The binder covered a surface of the immunity protein Imm6 from Pasteurella skyensis that combined an aspartate- and glutamate-rich loop with neighbouring helices bearing both nonpolar and acidic side chains. All structures and changes in binding described here were computed from modelled interfaces, not measured.

Target sequence: MQKSDFLTLTDIEKCKAVLKVCEQVIPLLKDNQNIYTAVNPATTKAKQFVLQQDIQASAISVFLDNIDEDNDLGMLVYQVKNDKEEQALDIIIYIIGFIANIAHKMENTISLMPAPVIEATDEVVFEIFALYEKLQVQ

Starting sequence of the 67-residue minibinder: RRRRELYARAKRARHQYEDTASPEVVARLKALDRYAWRMLQGPDRDRYSDEDVERAMRALEAIVRSQ

A model of the two together, with the target as the first chain:
């Protein structure tokens, strides 16, 4: 998908597009059980929002702003075993942040967004996808 | 590492003081939280130096001491 095509999508269409990328990348973490089990609850909540829009944005953003460091995806970055896992986790973190960003905007709670969610803008997320596009060829 | 530690401490301080500190202090904590995140996981994270991390750590410690 070209950048101009992505940027013209509605917010929910953008969420569906990035969620498909997320689902393609998660299997790359299967040999890192700690990270794999940590990302699944976050992606489950993000998918629930994308399909039903019936959960609070904080139910998603908490995975990127949790005082319990074992439940904060950003704190897991030092557990990656190789570049592939690092890139996969990086992609997933930004996708979760992007979906949470949209959820916060839709419920008008922008002031409550934590840093990883604030930083997951349309342009940054697209740049992350372009950087890691090669993961899908492997 | 130091970037993970900075981010963890910045996040912890924001959670601890966000509801009680002055608006100016809260804004500084939020700015440090964003800066720490950019150095840890931002797309330009390799442009930041170890000195940037230690400077941010000292700034955070100074805010915390003032509370």
């Amino acid at each position: 998908m070209q950048k101009s095509d992505f940027l013209t999508l509605t917010d929910i269409e953008k969420c569906k597009a990035v969620l498909k990328v997320c689902e393609q990348v998660i299997p790359l973490l299967k040999d890192n059980q700690n990270i794999y089990t940590a990302v699944n609850p976050a992606t489950t909540k993000a998918k629930q929002f994308v399909l039903q829009q019936d959960i609070q944005a904080s139910a998603i953003s908490v995975f990127l702003d949790n005082i319990d460091e074992d439940n904060d995806l950003g704190m897991l970055v030092y557990q990656v075993k190789n570049d592939k896992e690092e890139q996969a986790l990086d992609i997933i973190i930004y996708i979760i942040g992007f979906i949470a960003n949209i959820a916060h905007k839709m419920e008008n709670t922008i002031s409550l967004m934590p840093a990883p969610v604030i930083e997951a803008t349309d342009e940054v997320v697209f740049e992350i996808f372009a950087l890691y596009e090669k993961l899908q060829v492997q | 590492r130091r970037r993970r530690e900075l981010y963890a401490r910045a996040k912890r301080a924001r959670h601890q003081y966000e509801d009680t500190a002055s608006p100016e202090v809260v804004a500084r904590l939020k700015a440090l939280d964003r800066y720490a995140w950019r150095m840890l996981q931002g797309p330009d994270r390799d442009r930041y130096s170890d000195e940037d991390v230690e400077r941010a750590m000292r700034a955070l410690e100074a805010i915390v001491r003032s509370q």

In the starting model, binder helix 1 lay along target residues L64 to Y78. Helix 2 and the loop after it reached target G74 and Y78, the stretch from E86 to Y94, and the region around A115 and E119. Each variant was made from, and compared with, the best design so far, termed the parent.

R14H, in binder helix 1, gave a much lower predicted affinity. In the parent, R14 formed a salt bridge with D65 of the target loop. Histidine is shorter and mostly uncharged, so it probably could not maintain this pairing, although the variant could not be placed on the target reliably enough to tell.

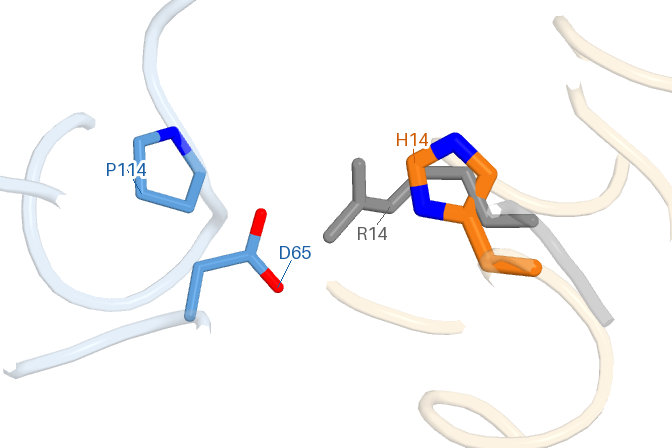
R14H near target D65 and P114, with the old side chain in gray, the new one in orange and target residues in blue. Dashes in these pictures mark polar contacts in a single prediction; the discussion ignores those that don't recur across predictions.

With R34Y, in helix 2, predicted affinity fell sharply. The arginine had rested against target A115 and I118 while pairing with E119. The modelled position of the variant was uncertain, leaving its contacts unknown. A rigid, neutral ring may be a poor substitute for a flexible chain that offers both nonpolar contact and a positive tip.

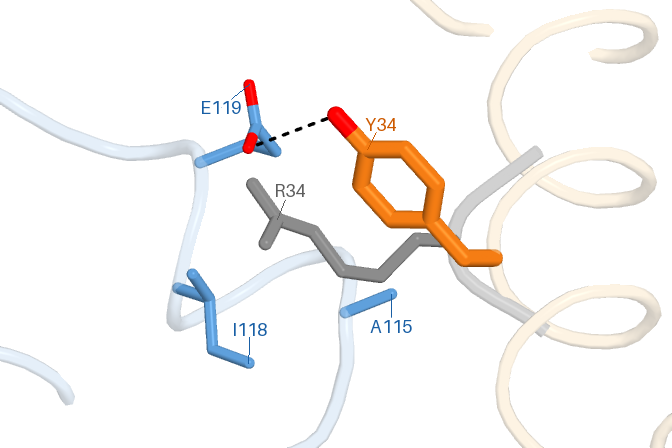
R34Y with target A115, I118 and E119.

The R45M mutation, in the loop after helix 2, lowered predicted affinity. R45 had formed salt bridges with target E86 and D90, whereas methionine made no lasting contact with the target. Methionine retains much of arginine's length, which pointed to the missing charged group as the likely cause.

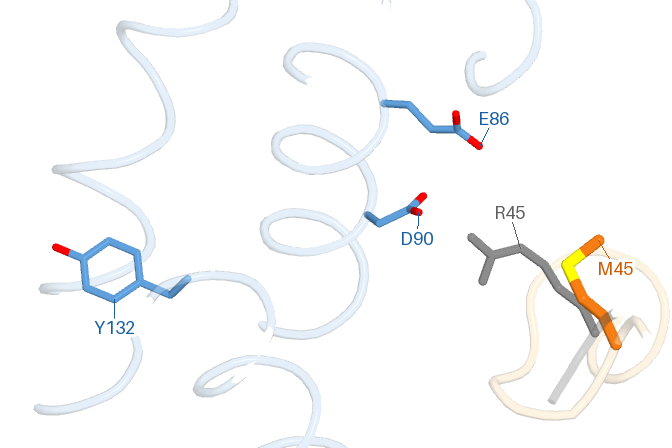
R45M with target E86, D90 and Y132.

Predicted affinity for W37K, in helix 2, was far below that of the parent. The tryptophan had been seated against target G74, I93, A115, P116 and E119, spanning segments distant in sequence. No dependable binding mode emerged for the variant. Lysine presumably could not fill the space of the broad indole ring, even with an acidic partner available nearby.

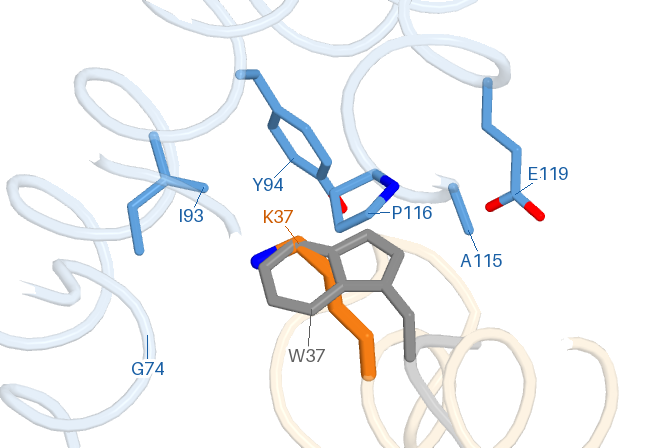
W37K with target G74, I93, Y94, A115, P116 and E119.

Q41M, in helix 2, raised predicted affinity. Glutamine had hydrogen-bonded to target D90; methionine instead packed against V77, D90 and I93, and the backbone hydrogen bond to target Y94 persisted. Elsewhere, binder Y7 gained a hydrogen bond to target D72. Covering the nonpolar V77 and I93 appeared to be worth more than the polar contact given up. The Q41M variant became the parent.

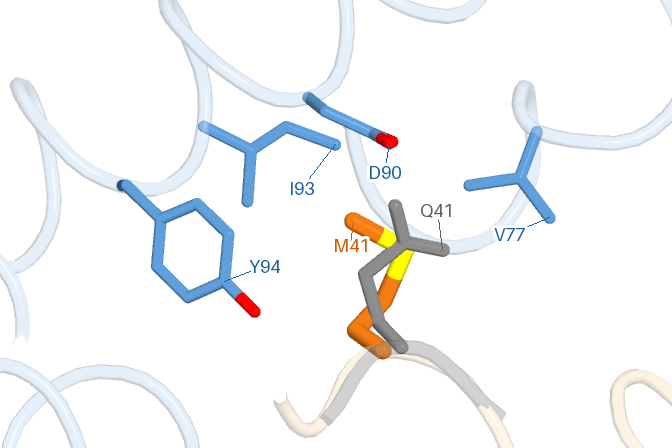
Q41M with target V77, D90, I93 and Y94.

On this background, R45I resulted in lower predicted affinity. The parent's salt bridge from R45 to target D90 disappeared, and isoleucine found no stable partner. New packing of binder L40 on target Y78 and of binder M41 on target Y94 did not make up the difference. As with R45M, a nonpolar side chain seemed ill suited to this acidic patch.

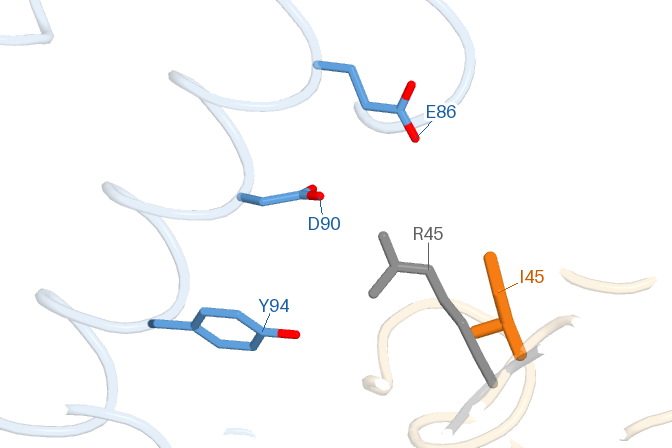
R45I with target E86, D90 and Y94.

Y7G, in helix 1, caused a large drop in predicted affinity. Tyrosine had hydrogen-bonded to target D72 and the L64 backbone while lying against D72, G74 and M75. Glycine kept none of this, and the binder shifted: its R4 left target M75 for V77 and E86, and its R1 came away from target Y78. The tyrosine probably helped to position helix 1, and glycine may also have destabilised the helix.

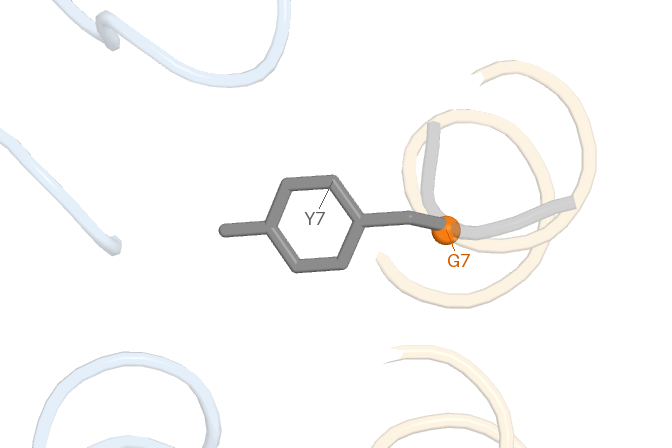
Y7G, with the parent binder superimposed on the variant's pose.

The R14N variant had a much lower predicted affinity than the parent. Short, neutral asparagine did not engage the target, so the salt bridge to D65 was lost. Binder R12 also lost its packing on target I67, although binder L40 and M41 gained contacts with target Y78 and Y94, respectively. Together with R14H, this suggested that reach, charge or both mattered here.

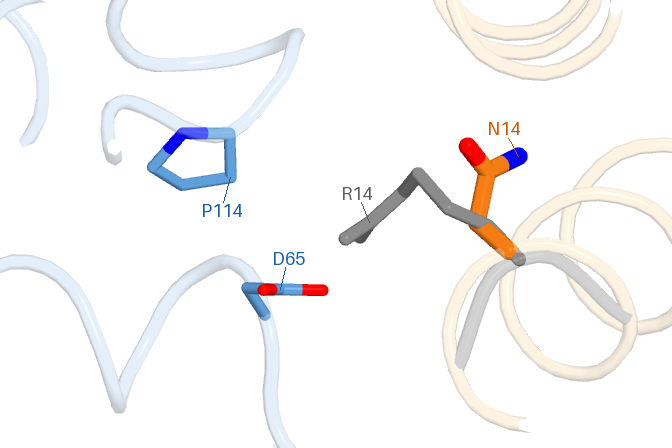
R14N with target D65 and P114.

R14K reduced predicted affinity greatly. Lysine still formed a salt bridge with target D65, so charge alone was evidently insufficient. Binder R12, W37 and L40 lost packing on target I67, G74 and V77, respectively, while binder M41 gained it on target Y94. Arginine's longer reach and flat guanidinium group may have supported a geometry that lysine could not, but the contacts did not fully explain the size of the loss.

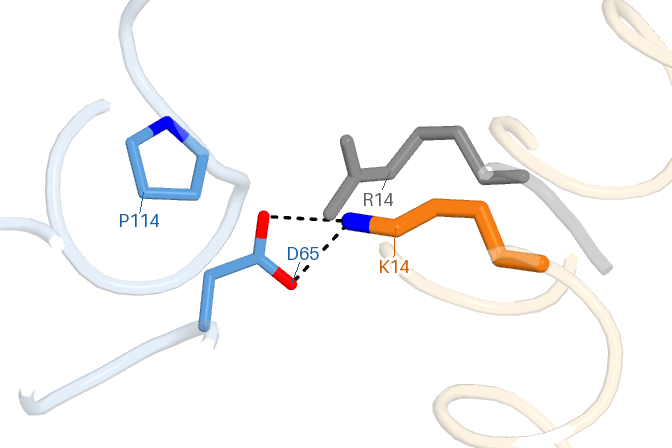
R14K with target D65 and P114.

For K11M, in helix 1, predicted affinity was far lower. Lysine had lain against target D65 and N66, hydrogen-bonded to the N66 backbone and formed a salt bridge with D72. Methionine preserved the packing and extended it to I67 but made neither polar interaction, and binder R1 lost contact with target Y78. The charged amino group thus appeared to be the important part of K11.

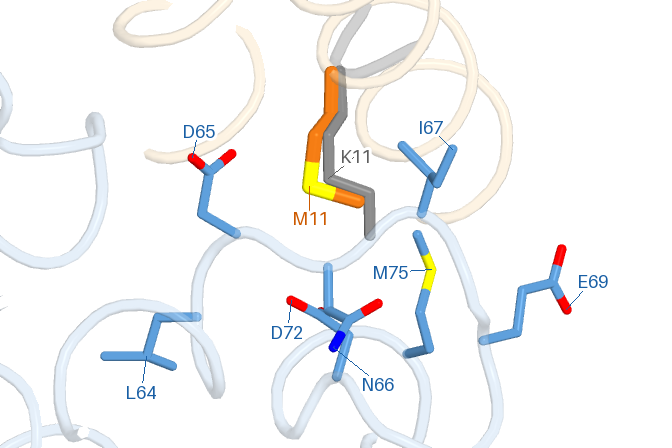
K11M with nearby target residues, including D65, N66, I67 and D72.

Introducing L40G into helix 2 lowered predicted affinity. Leucine had rested on target V77 in this parent, and glycine left that contact vacant. Binder M41 gained packing on target G74, but the binder lost the contact of R1 with target Y78 and the hydrogen bonds from R4 to the target M75 backbone and from Y7 to target D72. Reduced nonpolar contact and a more flexible helix could both have contributed.

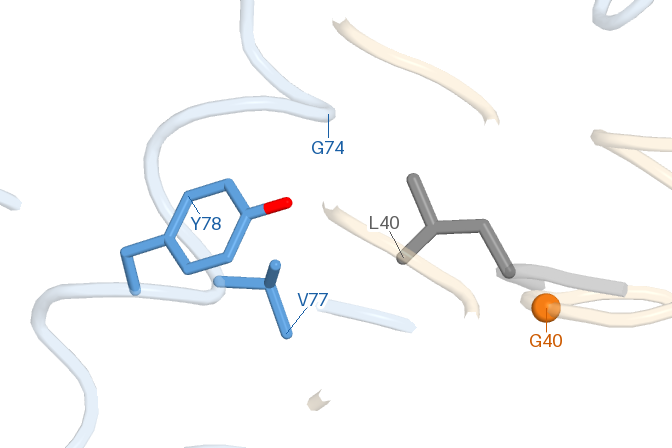
L40G with target G74, V77 and Y78.

Predicted affinity was higher with R4L, near the start of helix 1. In the parent, R4 packed against target M75 and Y78 and hydrogen-bonded to the M75 backbone. Leucine kept the packing without the hydrogen bond, and binder L40 gained contact with target Y78. A compact hydrophobic side chain plausibly suited this methionine and tyrosine surface better than a charged one. R4L/Q41M was carried forward as the parent.

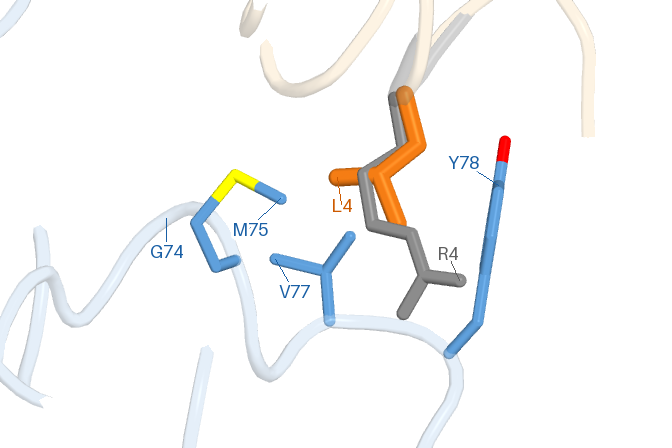
R4L with target G74, M75, V77 and Y78.

K11F led to a steep fall in predicted affinity. The variant's placement was too uncertain to assign contacts. Phenylalanine cannot reproduce lysine's salt bridge with target D72 or its hydrogen bond to the N66 backbone, the same deficit seen with methionine, and its bulk may have been a further liability against the loop.

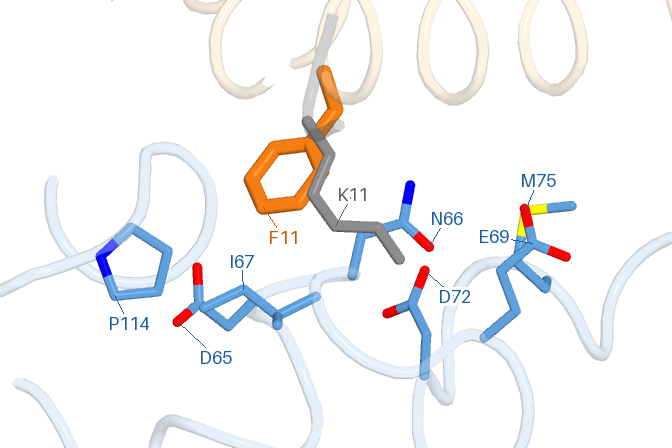
K11F with nearby target residues, including D65, N66, I67 and D72.

E5D, in helix 1, left predicted affinity essentially unchanged, and the parent was retained. Neither glutamate nor aspartate made a persistent contact with the target. Shortening the side chain while keeping its charge apparently mattered little at this position.

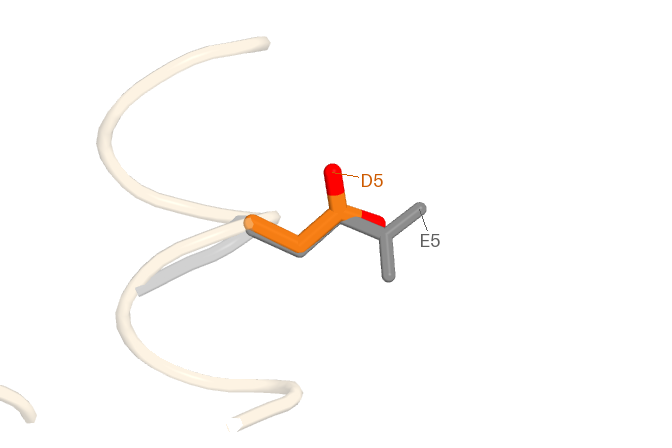
E5D in the binder, with no target residue near enough to be shown.

The predicted affinity of R55E, in helix 3, was similar to the parent's, and the mutation was not kept. The position did not engage the target with either side chain, which probably explained why a charge reversal was tolerated despite the acidic binding surface.

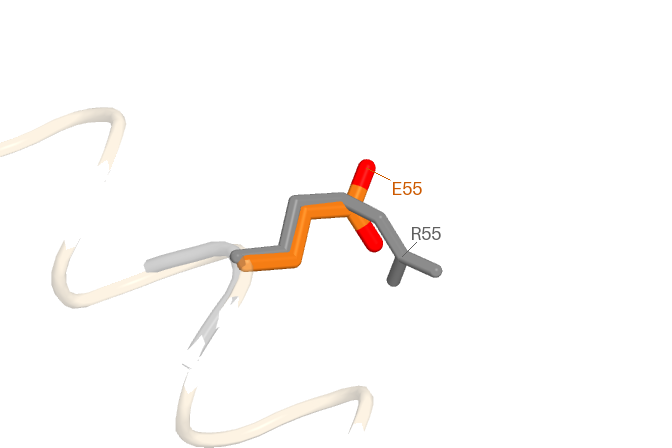
R55E in the binder, with no target residue in close range.

P43A, in the loop after helix 2, made no appreciable difference to predicted affinity. Proline had only grazed target Y94 and E127, and alanine remained in marginal contact with Y94. There seemed to be little interaction to lose at this edge of the interface, and the parent kept its proline.

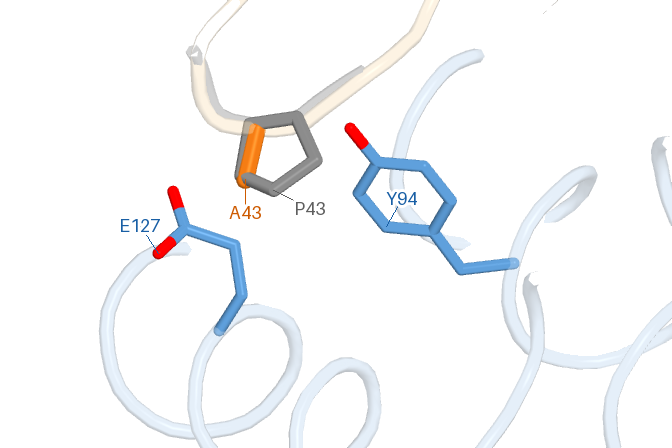
P43A with target Y94 and E127.

With K11E, predicted affinity was much lower. The model did not settle on a trustworthy arrangement for this complex. The mutation put a negative charge where lysine had met target D65, N66 and D72, so repulsion may have compounded the loss of the amino group common to all the substitutions tried here.

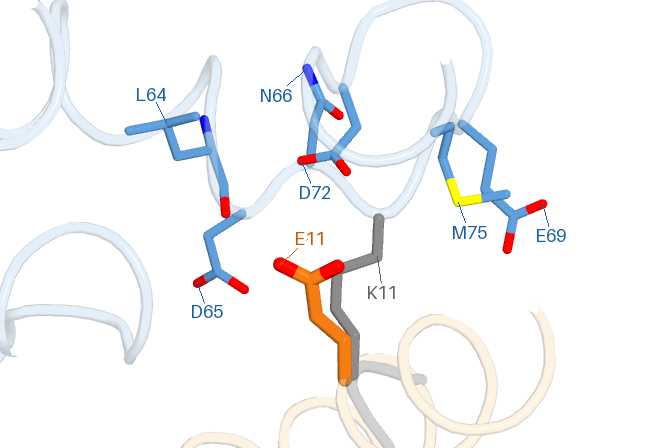
K11E superimposed on the parent's pose, with target residues including D65, N66, E69 and D72.

R38L, in helix 2, roughly matched the parent in predicted affinity and was not adopted. Leucine still lay against target E119 but could not form arginine's salt bridge with it, and binder R34 and W37 lost packing on target I118 and G74, respectively. The bridge from position 38 appeared dispensable, perhaps because binder R34 also paired with E119.

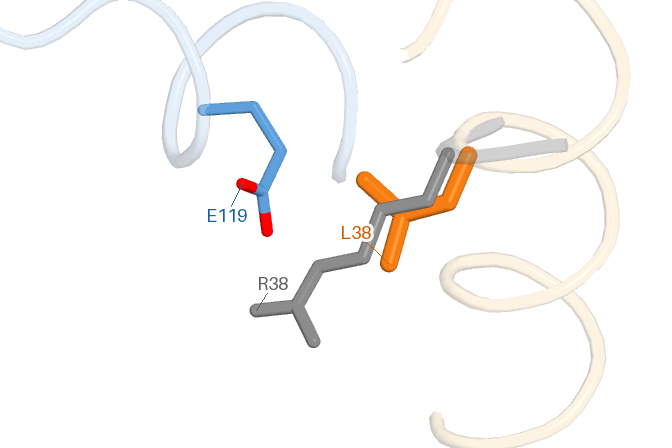
R38L with target E119.

After R12N, in helix 1, predicted affinity stayed about level, and the parent was kept. Arginine had formed a salt bridge with target E69, whereas asparagine only brushed I67 and E69. This ion pair may have contributed little overall, as is common when water competes for the charged groups.

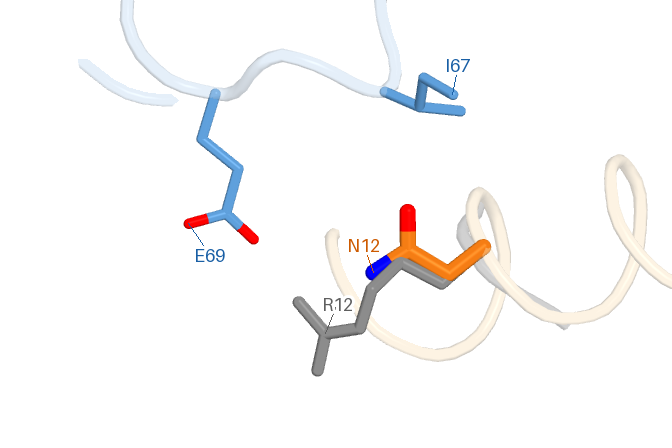
R12N with target I67 and E69.

The best design overall was R4L/Q41M, which had a confidently modelled interface and a much higher predicted affinity than the starting binder.

Final sequence: RRRLELYARAKRARHQYEDTASPEVVARLKALDRYAWRMLMGPDRDRYSDEDVERAMRALEAIVRSQ

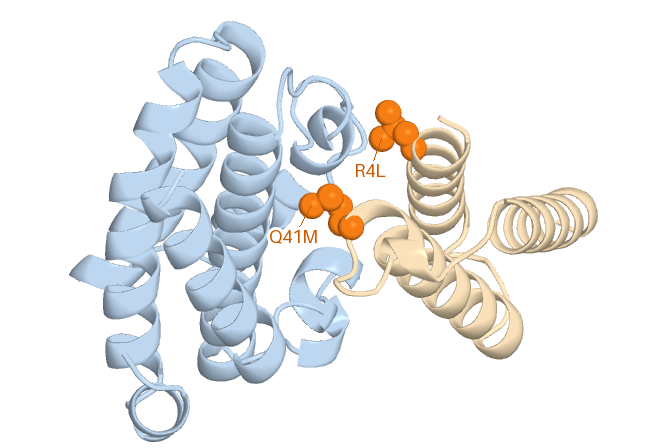
The final complex, with the target in pale blue, the binder in pale orange and the side chains of binder L4 and M41 as orange spheres.

Taken together, the predictions favored a binder that met the acidic residues of Imm6 with particular basic side chains: K11 at target D72 and the N66 backbone, R14 at target D65, R34 at target E119, and R45 at target E86 and D90. They also favored large aromatic residues, with binder Y7 against target D72, G74 and M75, and binder W37 between target G74, I93 and P116. The evidence for R34 and W37 was thinner, resting on one substitution each and on uncertain variant structures. The gains in predicted affinity came from hydrophobic side chains on nonpolar surface, namely binder L4 on target M75 and Y78 and binder M41 on target V77 and I93, with binder L40 covering the same patch.

The predictions disfavored glycine at binder positions 7 and 40, lysine in place of W37, removal of the positive charge at 11, 14, 34 or 45, and even lysine for arginine at 14. They were largely indifferent to the changes tried at 5, 12, 38, 43 and 55, although those at 12 and 38 removed salt bridges, so a modelled ion pair did not by itself mark a position as important.